The target is an XRE family transcriptional regulator from Desulfovibrio.

Target sequence: MLRSNLKKIMNEKKVTYKELEARTGLSSQTITRARNHLIIECRMSTLLNIAQALDVKVKDLFSE

Starting antibody Fv, with heavy (HC) and light (LC) chains each numbered sequentially: VH: QVQLVQSGAEVKKPGASVKVSCKASGYISPSSILHWVRQAPGQGLEWIGEFRYFFSKTNYNEKFKSKATMTVDTSTNTAYMELSSLRSEDTAVYYCASRHFDGGAGGLDYWGQGTLVTVSS VL: DIQMTQSPSSLSASVGDRVTITCSASSSVYNLYWYQQKPGKAPKLLIYDASKLQSGVPSRFSGSGSGTDYTFTISSLQPEDIATYYCQQFRAYSSTFGQGTKVEIK

Predicted complex (target, then binder):
């Protein structure tokens, strides 16, 4: 089962919702979806935006 | 594979400006990041700033904010760095280097050959 | 604003010796990289993500560490390893190099 790793990464890097919103221009709603199982519904452009803002690879946003 | 080819060496007088170019060939993805790094003679590496293709945005080391202006011409895949009000302590080799999260290690994966800028009176 | 401190600033060792270089960050970092720079040449990436070996890099090079403390090791120094070695970290939208470690053969 493909799961989101975003919450873990944000905690490890101490990046808040507010900071990630500022870096990406994404809504808190979009960030919340990317933090749970609904990450599979996010557009690849959204995931690239998040990955770039957190200095990780897109694949790092997922775990099995 | 990406190759970064920089413009040739420059000799400038104090107070002048110089514009260094960095032409990229090969695949540049939206996740790519172009960096500028300098190295004064006999000294270590010093990070100047980055351009993030995805955001079309520059981020500067605070030390260089008033010294360097970085731009990119996406139609030619050429990055530029202009250094203003040159002083003798700006004498250095200036490198462009790129990070690639898609297919690269995510460090500074590819480097230009460097451009020597010499500032002398 | 993360400062990276390398130690030692220079060292001299014999061929076959184990060489260890450390890099300390003023606060935790995640993406720690090691570069080799030979005189007159651009730096070359050796180690990414603290411990992963870049393609084409000899296995005598290795890295370890996490948080603030990182180590770079050459298990058996070779003549072609004469170079200056740098660590580098990335945080969102900024980066810092260590000051470098010059490695020589005595």
């Amino acid at each position: 089962m493909l799961r989101s790793n975003l919450k873990k990464i944000m905690n490890e890097k101490k990046v808040t919702y507010k900071e990630l919103e500022a870096r990406t221009g994404l809504s808190s709603q979009t960030i919340t979806r990317a933090r749970n199982h609904l990450i599979i519904e996010c557009r690849m452009s959204t995931l690239l935006n998040i990955a770039q803002a957190l200095d990780v690879k897109v694949k790092d946003l997922f775990s099995e | 594979q990406v190759q970064l080819v920089q413009s040739g060496a420059e000799v400038k007088k104090p107070g002048a400006s110089v514009k260094v170019s960095c032409k990229a060939s090969g695949y540049i993805s939206p996740s790519s990041i172009l960096h500028w790094v300098r190295q004064a003679p006999g000294q270590g590496l010093e990070w100047i700033g980055e351009f993030r293709y995805f955001f079309s945005k520059t981020n500067y080391n605070e030390k260089f904010k008033s010294k360097a202006t970085m731009t990119v011409d996406t139609s030619t895949n050429t990055a530029y760095m202009e250094l203003s009000s040159l002083r003798s302590e700006d004498t250095a080799v200036y490198y462009c280097a790129s990070r690639h999260f898609d297919g690269g290690a995510g460090g500074l994966d590819y480097w230009g050959q460097g451009t020597l800028v010499t500032v002398s009176s | 604003d993360i400062q990276m401190t390398q130690s030692p600033s220079s060292l001299s060792a014999s061929v076959g010796d184990r060489v260890t270089i450390t890099c300390s960050a003023s606060s935790s970092v995640y993406n720690l990289y090691w570069y080799q720079q030979k005189p007159g040449k651009a730096p070359k990436l050796l180690i990414y993500d603290a411990s992963k070996l870049q393609s084409g890099v000899p296995s005598r090079f290795s890295g370890s560490g996490s948080g603030t403390d990182y180590t770079f090791t050459i298990s058996s120094l070779q003549p072609e390893d004469i170079a200056t070695y740098y660590c580098q970290q990335f945080r969102a939208y900024s980066s810092t190099f260590g000051q470098g470690t010059k490695v020589e053969i005595k």

All structures and binding effects described here come from computation rather than experiment.

Versus the starting design, a variant combining HC Phe54 to Tyr, Arg99 to Lys, His100 to Ser and Ala105 to Thr is predicted to bind better. The HC 54 ring, in CDR-H2, stays against target Leu48 but exchanges Asn49 for Ser45. In CDR-H3, positions 100 and 105 still make little or no contact. Target Asp55 loses its salt bridges to HC 99 and HC Arg52 but gains a hydrogen bond to the LC Ala92 backbone. No mutation can be credited alone, and all four pass into the running best.

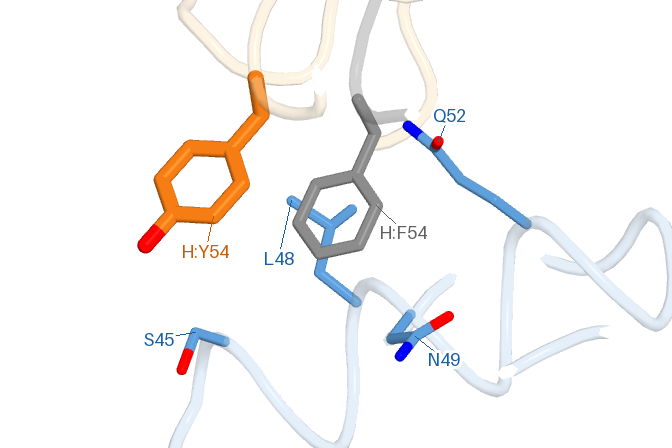
HC Phe54 (gray) to Tyr (orange), with target Ser45, Leu48, Asn49 and Gln52 in blue. Throughout, dashed lines are the polar contacts of just the one model drawn; the text follows the consensus of the predictions, so the two can differ.

HC Tyr54 to Lys is evaluated next, and the result is a far looser predicted binder. The ring packed against target Ser45 and Leu48, whereas the variant has no reliable pose. A flexible, charged side chain probably covers this helical surface poorly.

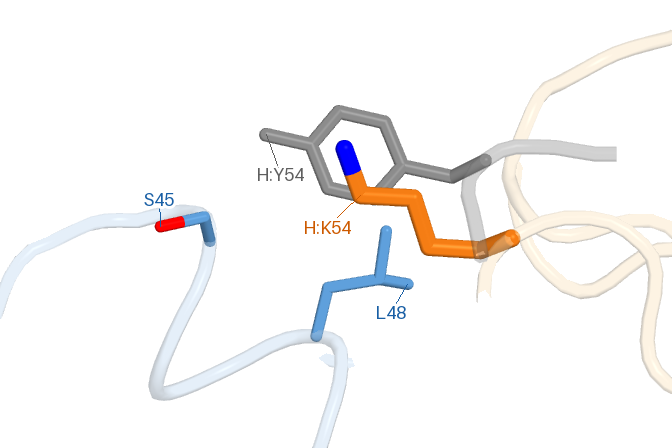
HC Tyr54 to Lys, beside target Ser45 and Leu48.

All told, the HC Ile33 to Gly variant is expected to bind much more weakly. This CDR-H1 isoleucine only grazes target Gln52, so contacts hardly explain why the pose becomes uncertain. It may instead support the loop's shape.

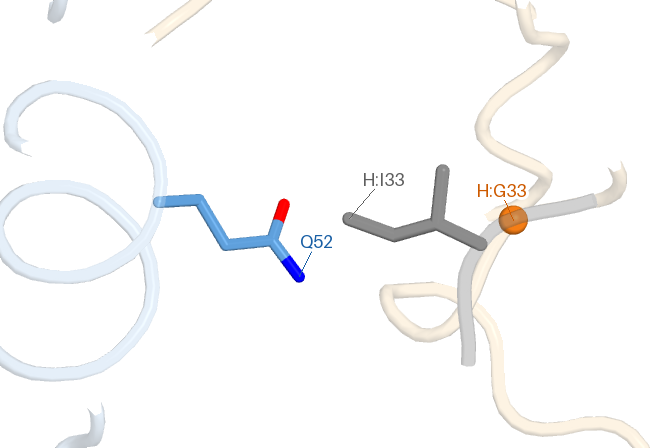
HC Ile33 to Gly, overlaid on the earlier pose near target Gln52.

Versus the running best, HC Asp102 to His is computed to bind worse. Neither CDR-H3 residue steadily touches the target. Elsewhere, target Asp55 gains bonds to HC Lys99 and LC Asn31 and loses one to LC Ala92, which leaves the decline unexplained.

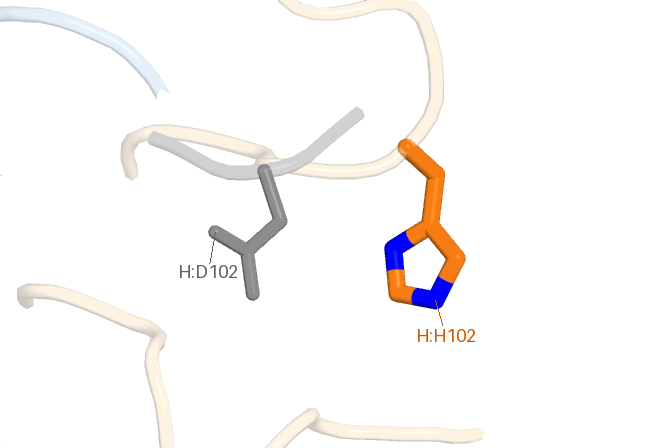
HC Asp102 to His, superimposed, with no target residue close enough to draw.

Evaluated together, HC Tyr54 to Arg, Phe101 to Leu and Thr105 to Ile with LC Arg91 to Tyr give a far looser predicted binder. Rings that rested on target Ser45, Leu48 and Gln52 are removed, while HC 105 and LC 91 had only marginal contacts. No dependable pose emerges, plausibly because aromatic packing is lost.

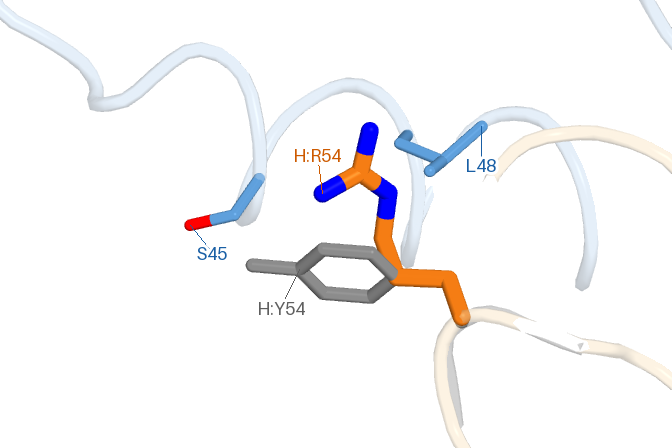
HC Tyr54 to Arg, overlaid on the earlier pose near target Ser45 and Leu48.

Overall, the variant with HC Tyr54 to Asn and Gly104 to Leu plus LC Asn31 to Val and Tyr93 to Gln is modelled to bind much more weakly. The original residues engaged the target's Ser45 and Leu48, Lys57, Asp55, and Arg23 and Ala53, respectively. With so much altered and no credible pose, the cause cannot be localised.

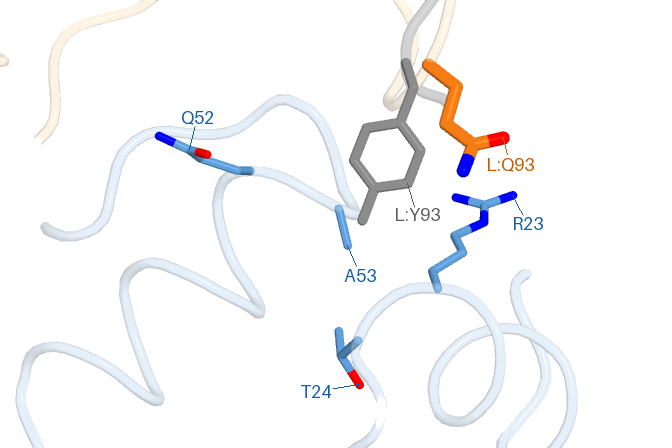
LC Tyr93 to Gln, overlaid on the earlier pose near target Arg23 and Ala53.

Against the running best, LC Tyr93 to Gly is predicted to bind better. The CDR-L3 tyrosine packed against target Arg23 and Ala53 and bonded to the Arg23 backbone, whereas glycine merely brushes Arg23. However, HC Glu50 now forms a salt bridge with that arginine, and HC Arg52 bonds to target Asn49. Removing the ring may permit these pairings, apparently outweighing both the approach of HC Arg52 to the like-charged Arg23 and a lost bond between LC Ala92 and target Asp55. The glycine is kept.

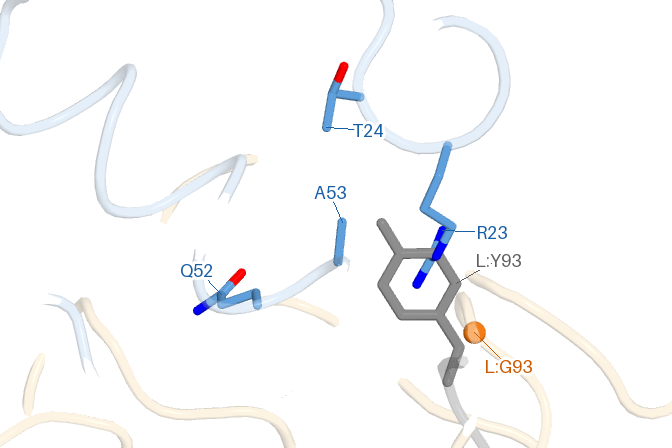
LC Tyr93 to Gly, beside target Arg23, Thr24, Gln52 and Ala53.

HC Tyr54 to Phe and Phe55 to Leu are evaluated with LC Asn31 to Ala and Phe90 to Leu, giving a far looser computed binder. The HC pair covered target Ser45, Leu48 and Asn49, and the LC pair held target Asp55. The variant cannot be placed reliably, perhaps because both patches are trimmed at once.

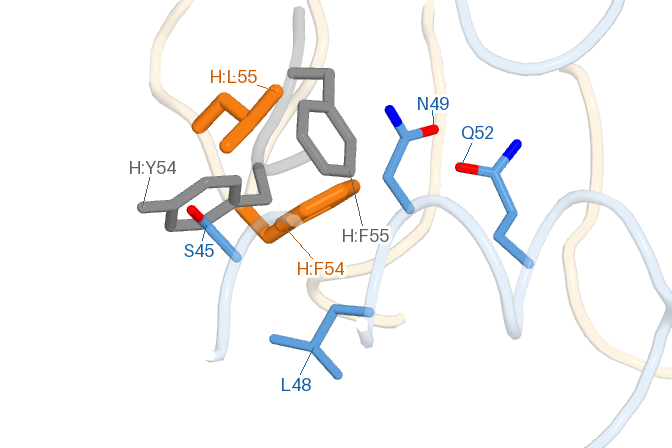
HC Phe55 to Leu and Tyr54 to Phe, beside target Ser45, Leu48 and Asn49.

All told, the HC Phe101 to Tyr variant is expected to bind more strongly. Phenylalanine only skimmed target Gln52, but tyrosine lies against the target loop at Asp55, Val56 and Lys57, hydrogen bonding to both the side chain and backbone of Asp55. The added hydroxyl likely anchors the ring on this polar surface. This variant becomes the running best.

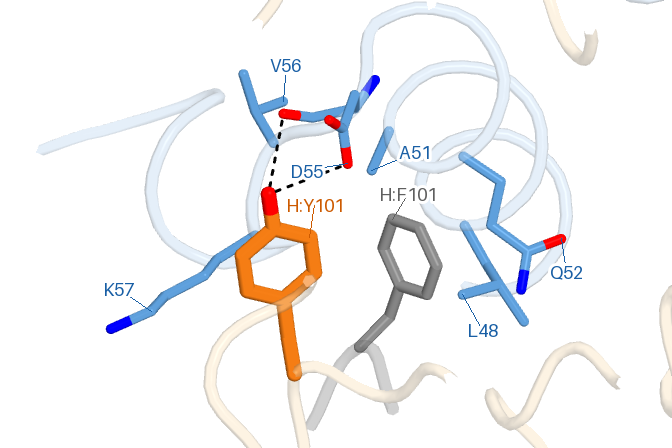
HC Phe101 to Tyr, beside target Gln52, Asp55, Val56 and Lys57.

Versus the running best, LC Asn31 to Gln is predicted to bind far worse. The CDR-L1 residue still packs against target Asp55 but loses its hydrogen bonds there. Bonds from HC Tyr101 to the Asp55 backbone and from LC Ala92 to target Arg23 also disappear. In these surroundings, the longer amide seems to fit poorly.

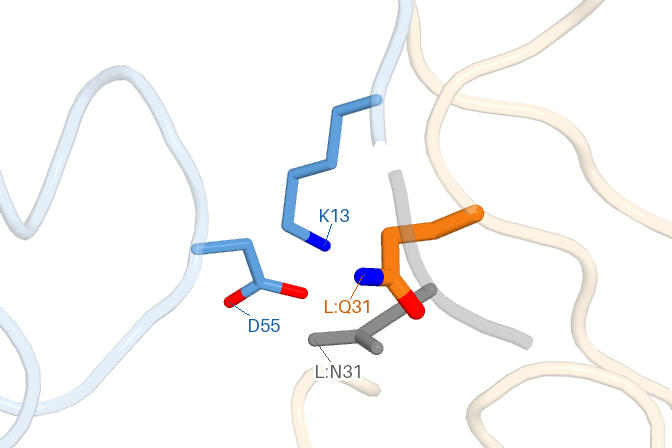
LC Asn31 to Gln, beside target Lys13 and Asp55.

Under evaluation next are HC Thr105 to Pro and Gly106 to Asp with LC Asn31 to Gln and Ser95 to Trp, which yield a tighter predicted binder. Both HC positions previously made little or no contact. Now the Pro105 backbone bonds to target Lys57, and Asp106 forms a salt bridge with target Lys59. HC Tyr101 gains a backbone bond to target Val58, LC Gln31 bonds to the side chain of target Asp55, and LC 95 remains without steady contact. All four mutations are retained. Their contributions cannot be separated, but the glutamine's effect evidently depends on context.

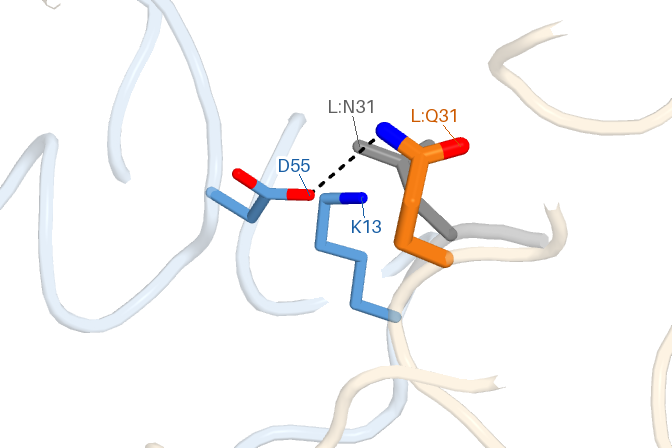
LC Asn31 to Gln, with target Lys13 and Asp55.

Overall, the HC Phe55 to Leu variant is modelled to bind much more weakly. Phenylalanine packed against target Leu48 and Asn49, while leucine scarcely reaches Asn49. Hydrophobicity alone appears insufficient without the ring's breadth.

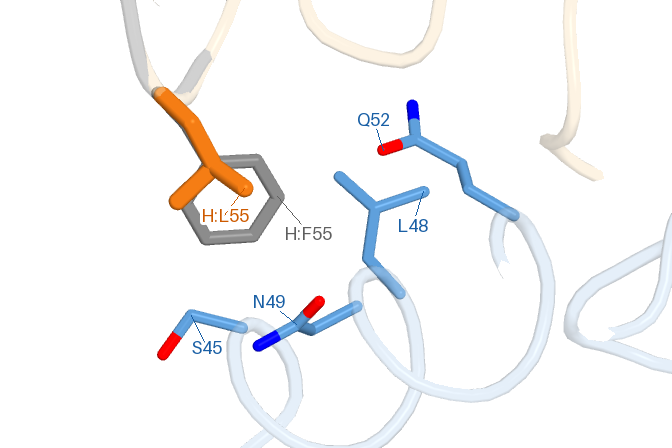
HC Phe55 to Leu, beside target Leu48 and Asn49.

Relative to the running best, HC Pro105 to Ser is computed to bind about equally well. The backbone hydrogen bond to target Lys57 is lost, suggesting that neither it nor proline's rigidity is essential. Proline stays.

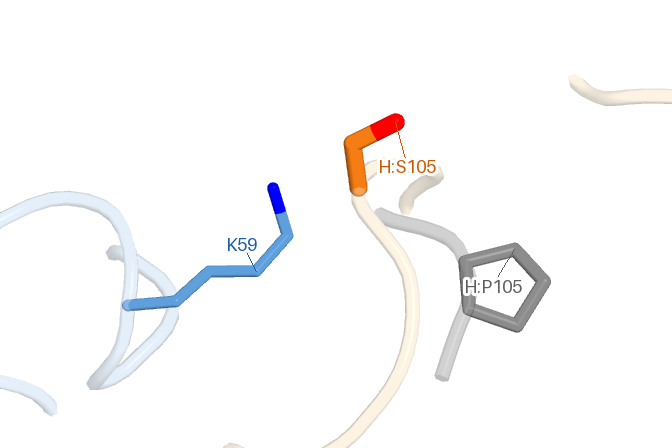
HC Pro105 to Ser, superimposed near target Lys59.

When LC Tyr30 to Arg is evaluated, the result is a looser predicted binder. The CDR-L1 tyrosine nestled among target Lys13, Val15, Glu19 and Leu54, with hydrogen bonds to Lys13 and Glu19. Arginine only grazes target Lys13 and Lys14, whose positive charges may repel it, and LC Gln31 shifts away from target Asp55.

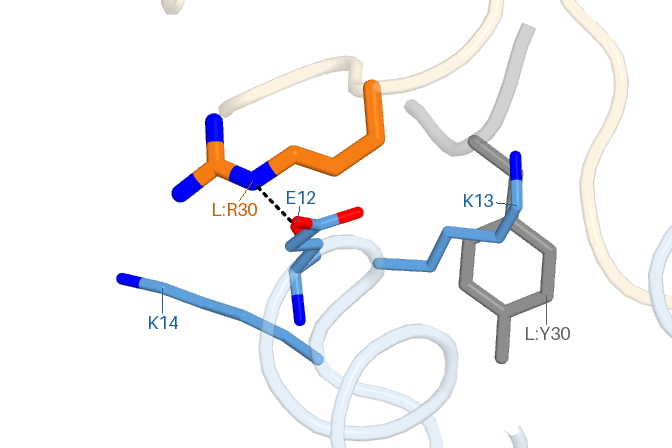
LC Tyr30 to Arg, superimposed near target Glu12, Lys13 and Lys14.

All told, the variant with HC Arg52 to Gln, Phe55 to Trp and Pro105 to Trp plus LC Gly93 to Asp is expected to bind much more weakly. HC Arg52 bonded to target Asn49 and Gln52 beside the packing of HC Phe55, while the other positions met target Lys57 and, faintly, Arg23. Lost bonds or added bulk could explain the absence of a trustworthy pose.

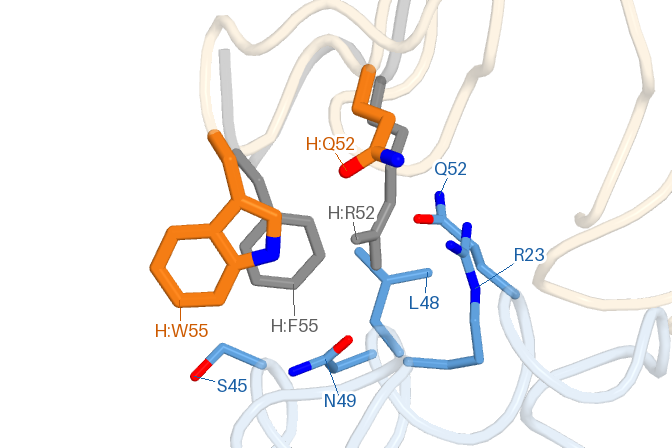
HC Phe55 to Trp and Arg52 to Gln, overlaid on the earlier pose near target Leu48, Asn49 and Gln52.

Versus the running best, HC Lys99 to Tyr, Ser100 to Ala and Asp102 to His with LC Gly93 to Arg are predicted to bind far worse. HC Lys99 had a salt bridge to target Asp55 and HC Ser100 a backbone bond to target Lys57, but the new pose is uncertain. Removing that bridge and placing arginine near target Arg23 are both possible causes.

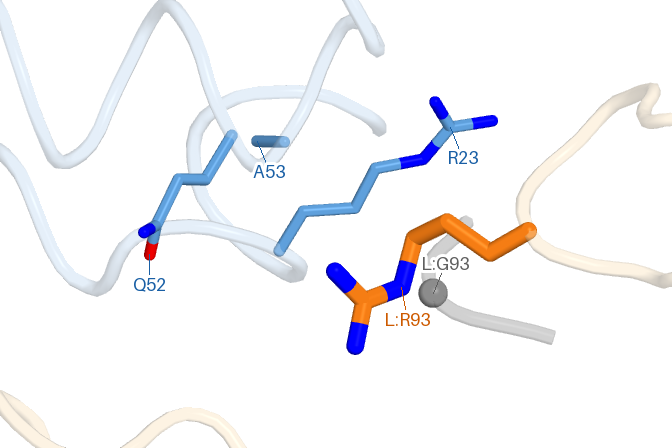
LC Gly93 to Arg, beside target Arg23, Gln52 and Ala53.

Evaluated jointly, HC Ser32 to His and Tyr101 to Met with LC Tyr30 to Val and Gln31 to Trp give a far looser modelled binder. Neither new HC residue holds the target, so the Tyr101 network is gone, and LC Val30 retains only packing against target Lys13. LC Trp31 spreads across target Lys13, Asp55 and Val56, apparently without compensating for the two tyrosines.

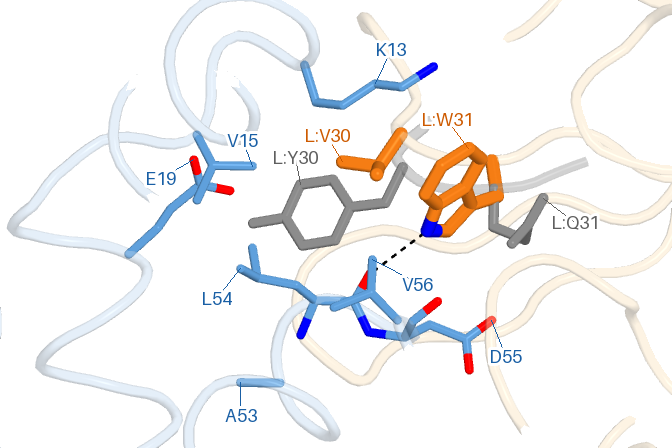
LC Tyr30 to Val and Gln31 to Trp, beside target Lys13, Glu19, Leu54 and Asp55.

On balance, the LC Gln31 to Asn variant is predicted to bind much the same. Asparagine keeps a bond to target Asp55 and adds others to its backbone and to target Lys13, but loses the packing against Asp55. Extra hydrogen bonds bring no clear benefit here, and glutamine remains.

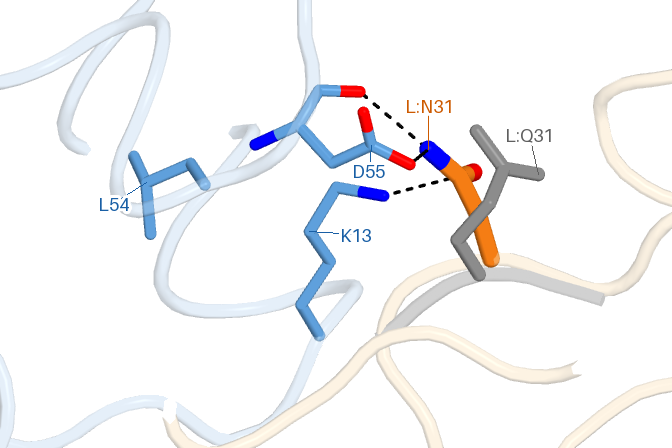
LC Gln31 to Asn, beside target Lys13, Leu54 and Asp55.

The best design overall carries HC Tyr54, Lys99, Ser100, Tyr101, Pro105 and Asp106 with LC Gln31, Gly93 and Trp95. It is predicted to bind far better than the start, through a confidently modelled interface.

Final sequence: VH: QVQLVQSGAEVKKPGASVKVSCKASGYISPSSILHWVRQAPGQGLEWIGEFRYYFSKTNYNEKFKSKATMTVDTSTNTAYMELSSLRSEDTAVYYCASKSYDGGPDGLDYWGQGTLVTVSS VL: DIQMTQSPSSLSASVGDRVTITCSASSSVYQLYWYQQKPGKAPKLLIYDASKLQSGVPSRFSGSGSGTDYTFTISSLQPEDIATYYCQQFRAGSWTFGQGTKVEIK

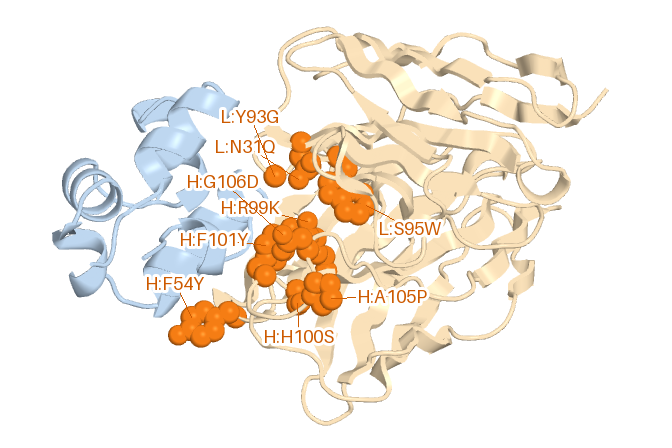
The final complex, with the target pale blue, the binder pale orange and mutated side chains as orange spheres.

The predictions favor aromatic rings at HC 54 and 55 over the target helix bearing Ser45, Leu48 and Asn49, with HC Arg52 bonding nearby and isoleucine retained at HC 33. Around target Asp55, they favor tyrosine at HC 101 and an amide at LC 31, where asparagine suits both backgrounds compared and glutamine only one. Tyrosine suits LC 30, against target Lys13, Val15, Glu19 and Leu54, and glycine suits LC 93, beside target Arg23. Salt bridges from HC Lys99 to target Asp55 and HC Asp106 to target Lys59 accompany these contacts, although neither is tested alone. The changes to avoid are positive residues at HC 54 or LC 30, leucine at HC 55, glycine at HC 33, histidine at HC 102, and replacing several established contacts at once.